The target was the MA3 domain of initiation factor eIF-4 gamma from Pentapetalae.

Target sequence: MKSLRDELDPEISLDIFKEDPRFLENERRYEDLKKSILGEDEEDESDEEDKKQMKIKDGTETNLVNLRTTIYLTIKSSIDFKEAGQKLLKIKLKPGEEMVLCSMILDYCSHQRIFNQDYGRLGEGFCMMNKVYQENFVECFVEQYSMIHHLETIKLHNVAKFFAHLLATDALPWHHVLANIRLTEEDTTSSSRIFIKTLFQELSEHLGIRRLNERLSDPTMQNSFESIFPKDNPKNTRFSINFFTAIGLGGITENLRRYLKNMQHKKPAYDSDSEATTKKRRTR

Starting minibinder sequence: RRRRRRNRFRAFQLRFELRYLAFMIRYVLRRMAADGDDNDADRREVKRLKSQYKRVKRKLKKVLRS

The two are predicted to dock like this:
């Protein structure tokens, strides 16, 4: 059937927290609040729109330095993600400058002394508005991951927490983000291992280990997740299993452990005419 | 040329504002549901955001008519 309106899909929220005992009650409260407040009820006409006219005329089209400065000061001067996002929407962006906006949001977040979840919510809000922001934040992920060894530990953690928020809220497609991480001994460094650890531990904090495992087990995305669950040779498979187990997330490795075990036990097709194998068929 | 294409671009931008407002409203409603309630500030915030949403929606309707 056709019936898919992508922008405000309430079904995504229903799938997130099936384990919480209050989940069904919280969803019912949400639907009740949604009906009572967003149904059409009164419209008080509060007319304060005639006073001020917004003047956003940058006659000089900003070069990249001016644009970055405007974005930075807008975020810094805002009380929360709601104000920041509304102000940022008033900045006129030329095509392609959405990447500058996404990069600046991430950059501002990464330089904070303590991660503030409002920056994740700001990024999430832009992703919900338009797919171009999803694409640009995926590009930001690729760029940050490629240079992860240049980041101080605090910035590395802030970047990981930012992307964990976007993944956990389904603001970013998991397969496009996680396919960029190849979790092998040879393709990771100490910095990228700390980043991957932080990213997946934050995802587990957001979703719980069971939901995290369900997302990573989606059969339509297994090709994209092979980079974090390598099946190309047993050494890489064991490295990934051991990595996740050591960081407390062994519960997402069950399929990979089963694959490794089956790979070690596949010995039936090579009977090069040895009859000893046929007499082994007894009791099990 | 011209005014119709600018109106389509303005309508496109107003749709972005509506989507961000809807996101903000949904966030506050979910927090109210999780916290129980007795939070008059959150109720006032949703009402204010809904008023903004209606205002932007009216602007969009005007732009689409011209």
């Amino acid at each position: 059937m056709k019936s898919l309106r992508d922008e405000l899909d309430p079904e995504i929220s229903l799938d997130i927290f099936k384990e919480d005992p209050r989940f069904l009650e919280n969803e019912r409260r949400y639907e009740d609040l949604k009906k009572s407040i967003l149904g059409e009820d009164e419209e008080d006409e509060s007319d304060e729109e005639d006073k001020k006219q917004m003047k956003i005329k940058d006659g000089t089209e900003t070069n990249l330095v001016n644009l970055r400065t405007t974005i930075y000061l807008t975020i810094k001067s805002s009380i929360d993600f709601k104000e920041a996002g509304q102000k940022l929407l008033k900045i006129k962006l030329k095509p392609g400058e959405e990447m500058v906006l996404c990069s600046m949001i991430l950059d501002y977040c990464s330089h904070q002394r303590i991660f503030n979840q409002d920056y994740g919510r700001l990024g999430e809000g832009f992703c919900m508005m338009n797919k171009v922001y999803q694409e640009n934040f995926v590009e930001c992920f690729v760029e940050q991951y490629s240079m992860i060894h240049h980041l101080e530990t605090i910035k590395l953690h802030n970047v990981a927490k930012f992307f964990a928020h976007l993944l956990a809220t389904d603001a970013l497609p998991w397969h496009h983000v996680l396919a960029n991480i190849r979790l092998t001994e040879e393709d990771t460094t100490s910095s990228s291992r700390i980043f991957i650890k932080t990213l997946f531990q934050e995802l587990s904090e957001h979703l719980g280990i069971r939901r995290l495992n369900e997302r990573l087990s989606d059969p339509t995305m297994q090709n994209s997740f092979e980079s974090i669950f390598p099946k190309d040779n047993p050494k890489n498979t064991r490295f990934s299993i051991n990595f996740f187990t050591a960081i407390g997330l062994g519960g997402i490795t069950e399929n990979l452990r089963r694959y490794l075990k089956n790979m070690q036990h596949k010995k039936p097709a090579y009977d090069s005419d040895s009859e000893a194998t046929t007499k082994k068929r007894r009791t099990r | 040329r011209r005014r119709r294409r600018r109106n389509r671009f303005r309508a496109f931008q107003l749709r972005f504002e509506l989507r961000y407002l809807a996101f903000m409203i949904r966030y506050v409603l979910r927090r109210m549901a999780a916290d129980g309630d007795d939070n008059d500030a959150d109720r006032r915030e949703v009402k204010r955001l809904k008023s903004q949403y209606k205002r932007v929606k009216r602007k969009l309707k005007k732009v689409l008519r011209s």

Every structure and outcome described here was computed, and none came from a binding measurement.

The first trial changed the binder's Y27→F, and the predicted effect was strongly negative. Y27, on helix 1, had rested against target F81 and R121 and hydrogen-bonded to the arginine. With phenylalanine there, the binder could no longer be placed reliably. Only the hydroxyl had been removed, which suggested that the polar tip of the ring mattered. The starting design remained the parent.

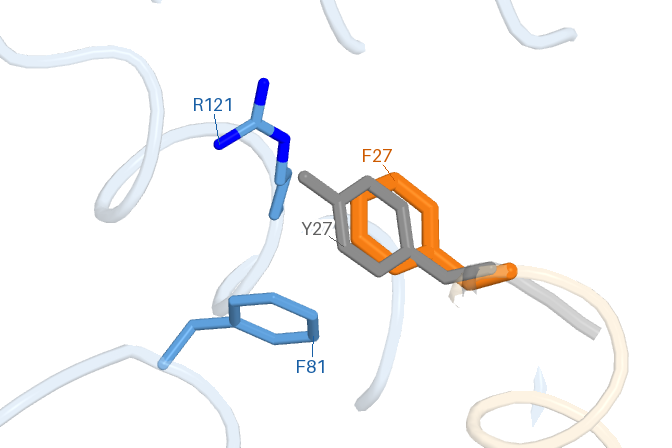
Y27→F near target F81 and R121, with the variant laid onto the parent's pose, the old side chain gray, the new one orange and target residues blue. Each close-up shows one of several predicted models, with close polar atoms joined by dashes; the description keeps to bonds found in a majority of the models.

Y20→F, also on helix 1, scored above the parent. The tyrosine had hydrogen-bonded to the backbone of target F81 while touching K82, G85, L89, G125 and M129. In a shifted pose, phenylalanine gave up that bond and K82, kept the rest and reached target F126. This largely nonpolar patch, where glycines let a ring approach the helices closely, probably suited a plain aromatic better. The change was carried forward, although binder R31 now sat near the like charge of target K82.

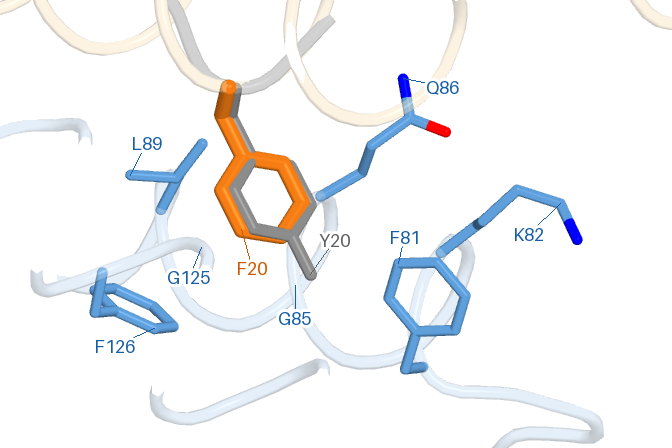
Y20→F among target F81, K82, G85, Q86, L89, G125 and F126.

With Y27→W, the modelled interaction got weaker than in the new parent. Tryptophan lay against target F81 and R121, as tyrosine had, but the binder moved and its A33 lost contact with target Y30. The larger ring may have been accommodated at the expense of packing farther along the helix.

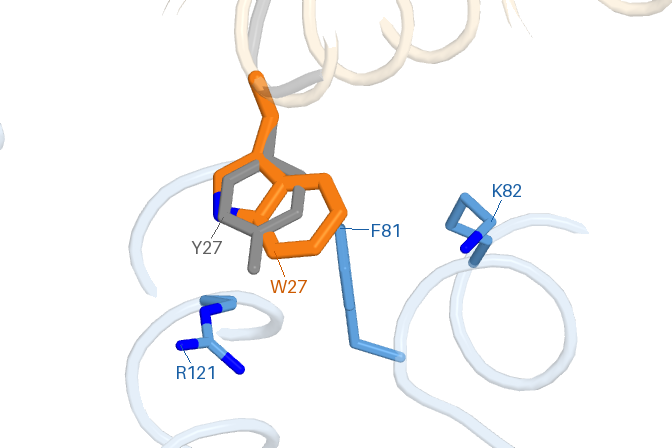
Y27→W beside target F81, K82 and R121, with the parent laid onto the new pose.

The I25→A change was predicted to be deleterious. On helix 1, I25 had made a hydrophobic contact with target L38, whereas alanine found no consistent partner and the pose shifted. A methyl group was presumably too short to span the gap.

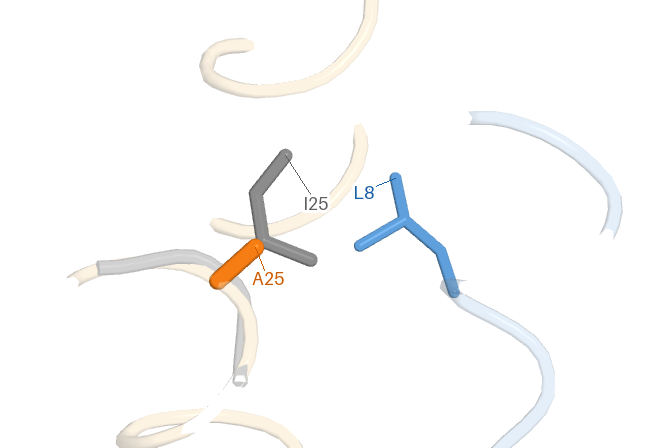
I25→A and target L8, with the parent superposed on the new pose.

On helix 2, K50→L was predicted to be neutral. The lysine had hydrogen-bonded to the backbone of target I37 and L38 and leaned on L38. Leucine, whose side chain cannot make such bonds, met target L8 instead, in a different pose. One arrangement seemed to have been traded for a comparable one, and K50 stayed.

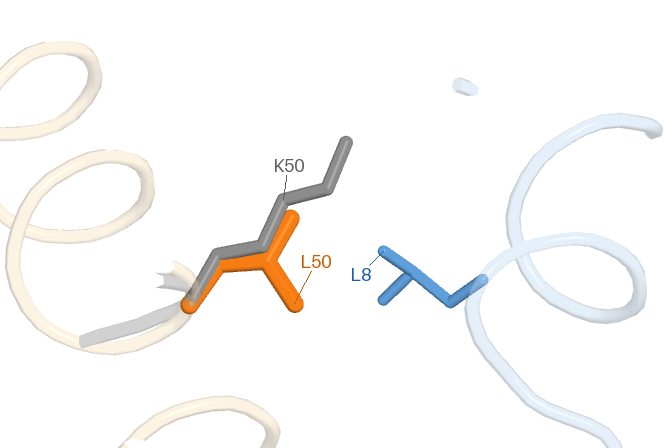
K50→L and target L8, with the parent laid onto the new pose.

Q13→H scored about level with the parent. The glutamine, on helix 1, had no persistent contact with the target, and histidine only grazed target L89 as the pose shifted. That was consistent with a position on the rim of the interface, and the change was not kept.

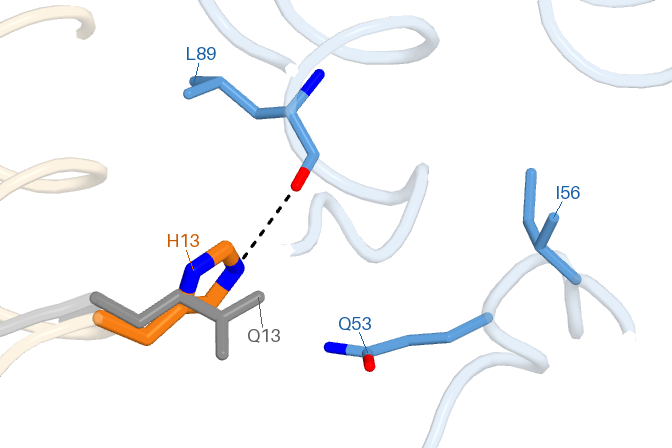
Q13→H with target Q53, I56 and L89.

The next trial, Y27→Q, was expected to hurt. Glutamine kept the contact with target F81 but not R121. As the binder shifted, its F20 left target F126, its R30 lost a salt bridge to target E27, and its M32 left target L33. Taken together, the substitutions at this position suggested that tyrosine combined a ring of suitable size with a polar end, a pairing none of the replacements reproduced.

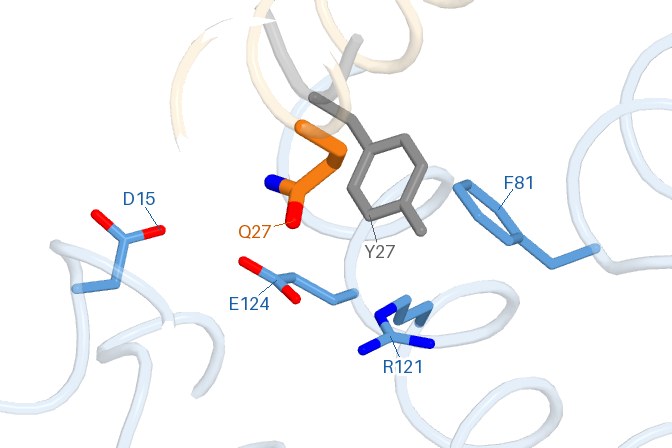
Y27→Q with target D15, F81, R121 and E124.

F23→L scored far below the parent. From the middle of helix 1, F23 had nestled against target F81, R121, E124 and G125, and the leucine variant yielded no dependable placement. Hydrophobicity alone was apparently insufficient, perhaps because a branched side chain could not cover this surface as a flat ring did.

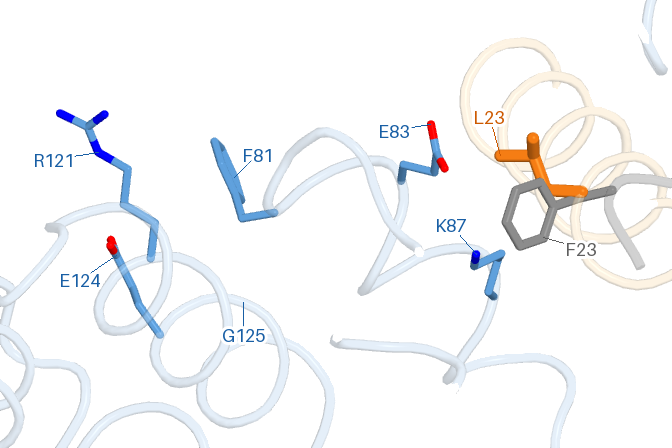
F23→L with target F81, E83, K87, R121, E124 and G125.

For R26→K, on helix 1, the predicted effect was negligible. Lysine lay against target Y30 just as arginine had. Both offer a long, flexible chain ending in a positive charge, and either seemed adequate beside that aromatic ring. The parent kept its arginine.

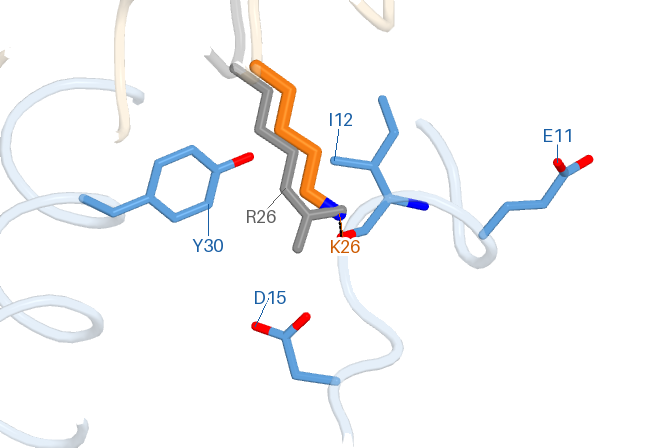
R26→K with target E11, I12, D15 and Y30.

At the same position, R26→H made the modelled interaction weaker. In a shifted pose, histidine replaced the packing against target Y30 with a hydrogen bond to it, and also touched target K34. The new bond apparently did not make up for losing a long cationic side chain alongside the ring.

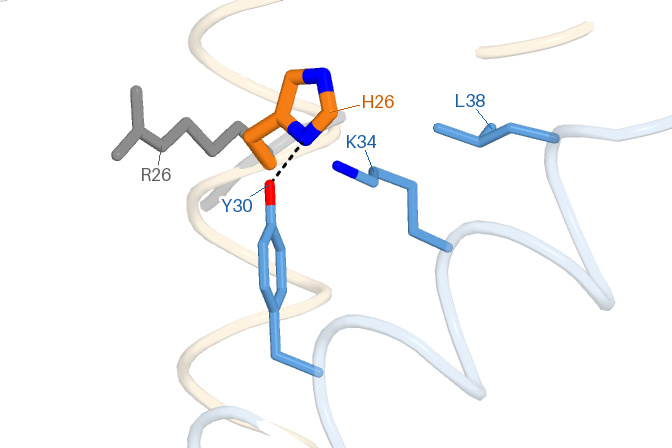
R26→H beside target Y30, K34 and L38.

F20→S was predicted to be severely deleterious. The phenylalanine had covered target G85, L89, G125, F126 and M129, and with serine no trustworthy pose emerged. A small polar residue would leave that patch unfilled, so the ring shared by tyrosine and phenylalanine probably served as an anchor.

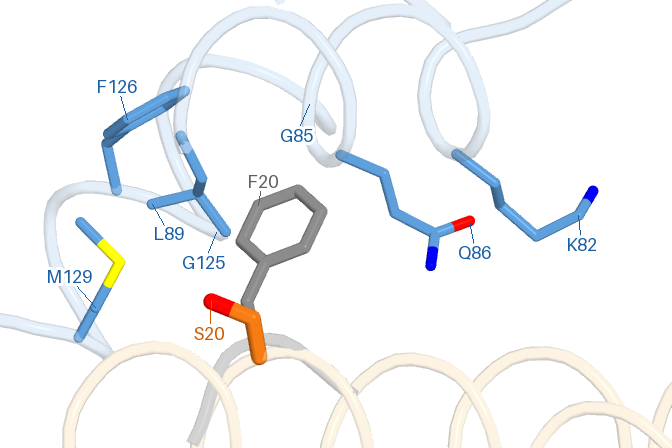
F20→S laid onto the parent's pose, with target residues including G85, L89, G125, F126 and M129.

The modelled interaction was essentially unchanged by R55→T on helix 2. Arginine had only brushed target D50, and threonine made no lasting contact. The pose shifted, bringing binder F9 onto target K92 while binder M32 came off target L33. Position 55 appeared to contribute little, and the change was dropped.

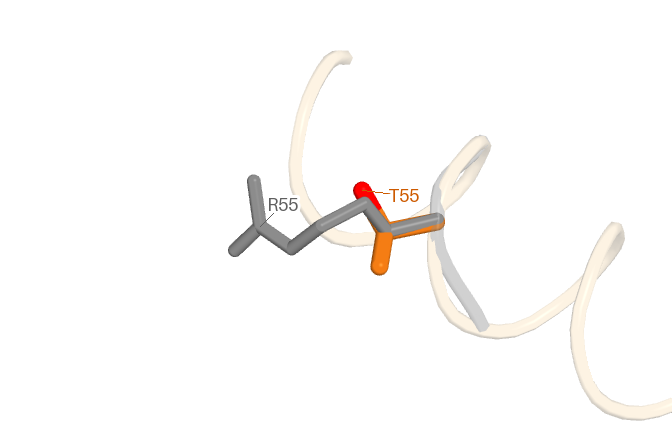
R55→T with the parent laid onto the new pose and no target residue near enough to draw.

Back on helix 1, R19→I had a negative predicted effect. Arginine had both touched target M129 and hydrogen-bonded to its backbone; isoleucine preserved only the packing. The binder also shifted, separating its F20, R30 and M32 from their packing partners, target F126, Y30 and L33 respectively. The backbone bond may have helped hold the whole helix in register.

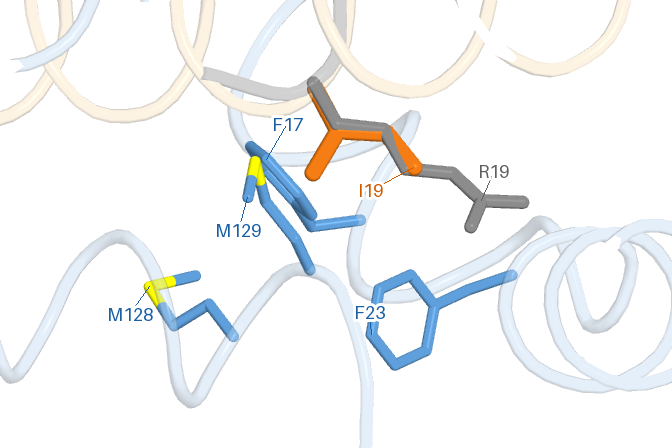
R19→I with target F17, F23, M128 and M129, the parent superposed on the new pose.

R30→I was expected to hurt badly. On helix 1, R30 had formed a salt bridge with target E27 and rested on target Y30, while the variant could not be positioned with confidence. Isoleucine has neither the charge nor the reach of arginine, and this trial could not separate the two losses.

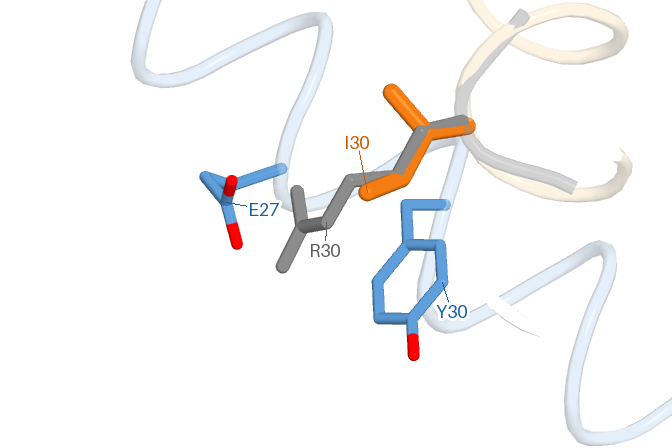
R30→I near target E27 and Y30, with the variant laid onto the parent's pose.

With F23→W, the modelled interaction became much weaker. Tryptophan retained target F81, R121, E124 and G125 and added a hydrogen bond to E124. In the shifted pose, binder R43 gained a hydrogen bond to target S36, and binder R19 stopped packing against target M129. These contacts did not explain so large a drop, though the leucine and tryptophan results together suggested a site closely matched to phenylalanine.

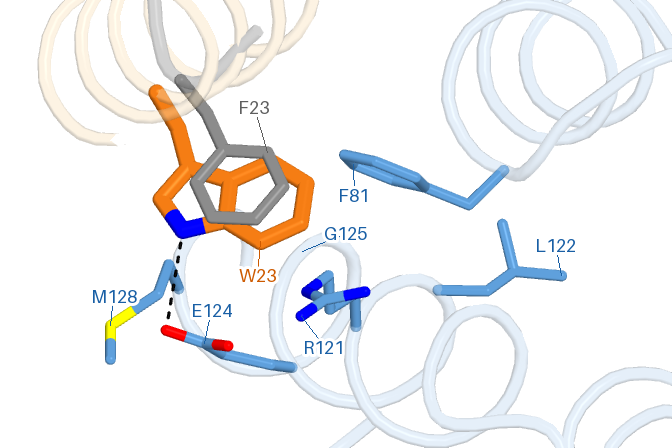
F23→W among target F81, R121, L122, E124, G125 and M128.

F16→L, on helix 1, scored far above the parent. Leucine touched the same target residues, M129 and N130, while a shift in pose moved binder F20 onto target Q86 and off F126. The smaller side chain may have let the helix settle more comfortably, but the contacts alone did not account for the size of the gain. This variant became the parent.

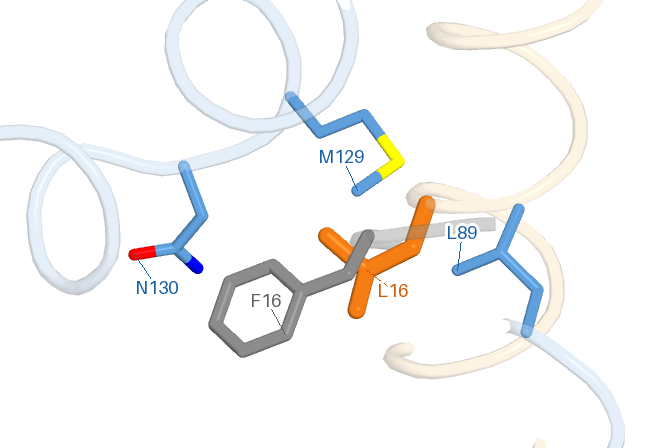
F16→L beside target L89, M129 and N130.

R65→Y, near the end of helix 2, was predicted to be neutral. The pose shifted, but neither side chain engaged the target steadily, as would be expected outside the interface. The change was not adopted.

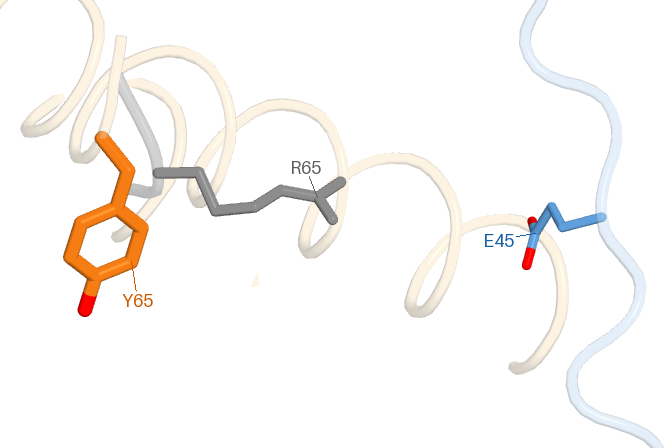
R65→Y with target E45.

The best design therefore carried Y20→F and F16→L. It scored far above the starting design, and its interface was predicted with confidence.

Final sequence: RRRRRRNRFRAFQLRLELRFLAFMIRYVLRRMAADGDDNDADRREVKRLKSQYKRVKRKLKKVLRS

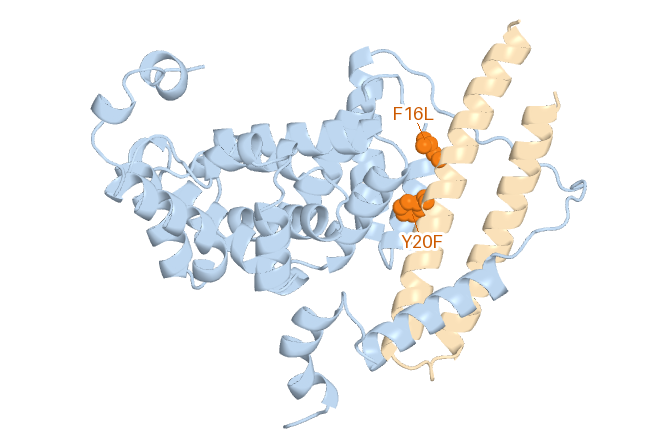
The final complex, with the target pale blue, the binder pale orange and the changed side chains, L16 and F20, as orange spheres.

The predictions favored an interface carried mainly by binder helix 1, with closely fitted rings at its center: phenylalanine at 20 over target G85, L89, G125 and M129, phenylalanine at 23 against target F81, R121, E124 and G125, and tyrosine at 27 against target F81 and R121. Around them, they favored leucine over phenylalanine at 16, beside target M129 and N130, and a hydrophobic residue at 25 long enough to reach target L38. Long basic side chains were preferred too, with arginine at 19 for the backbone of target M129, arginine at 30 for target E27, and arginine or lysine at 26 for target Y30.

Binder positions 13, 50, 55 and 65 each tolerated the one substitution tried, without gain. The predictions argued against removing the ring at 20, making 23 smaller or larger, replacing the tyrosine at 27, trimming 25, or exchanging the basic residues at 19, 26 and 30 for shorter ones. They also gave no reason to pursue a hydrogen bond for its own sake, since variants that gained one at 23 or 26 scored below the parent, while the one that gave up the hydroxyl at 20 but kept its ring scored above it.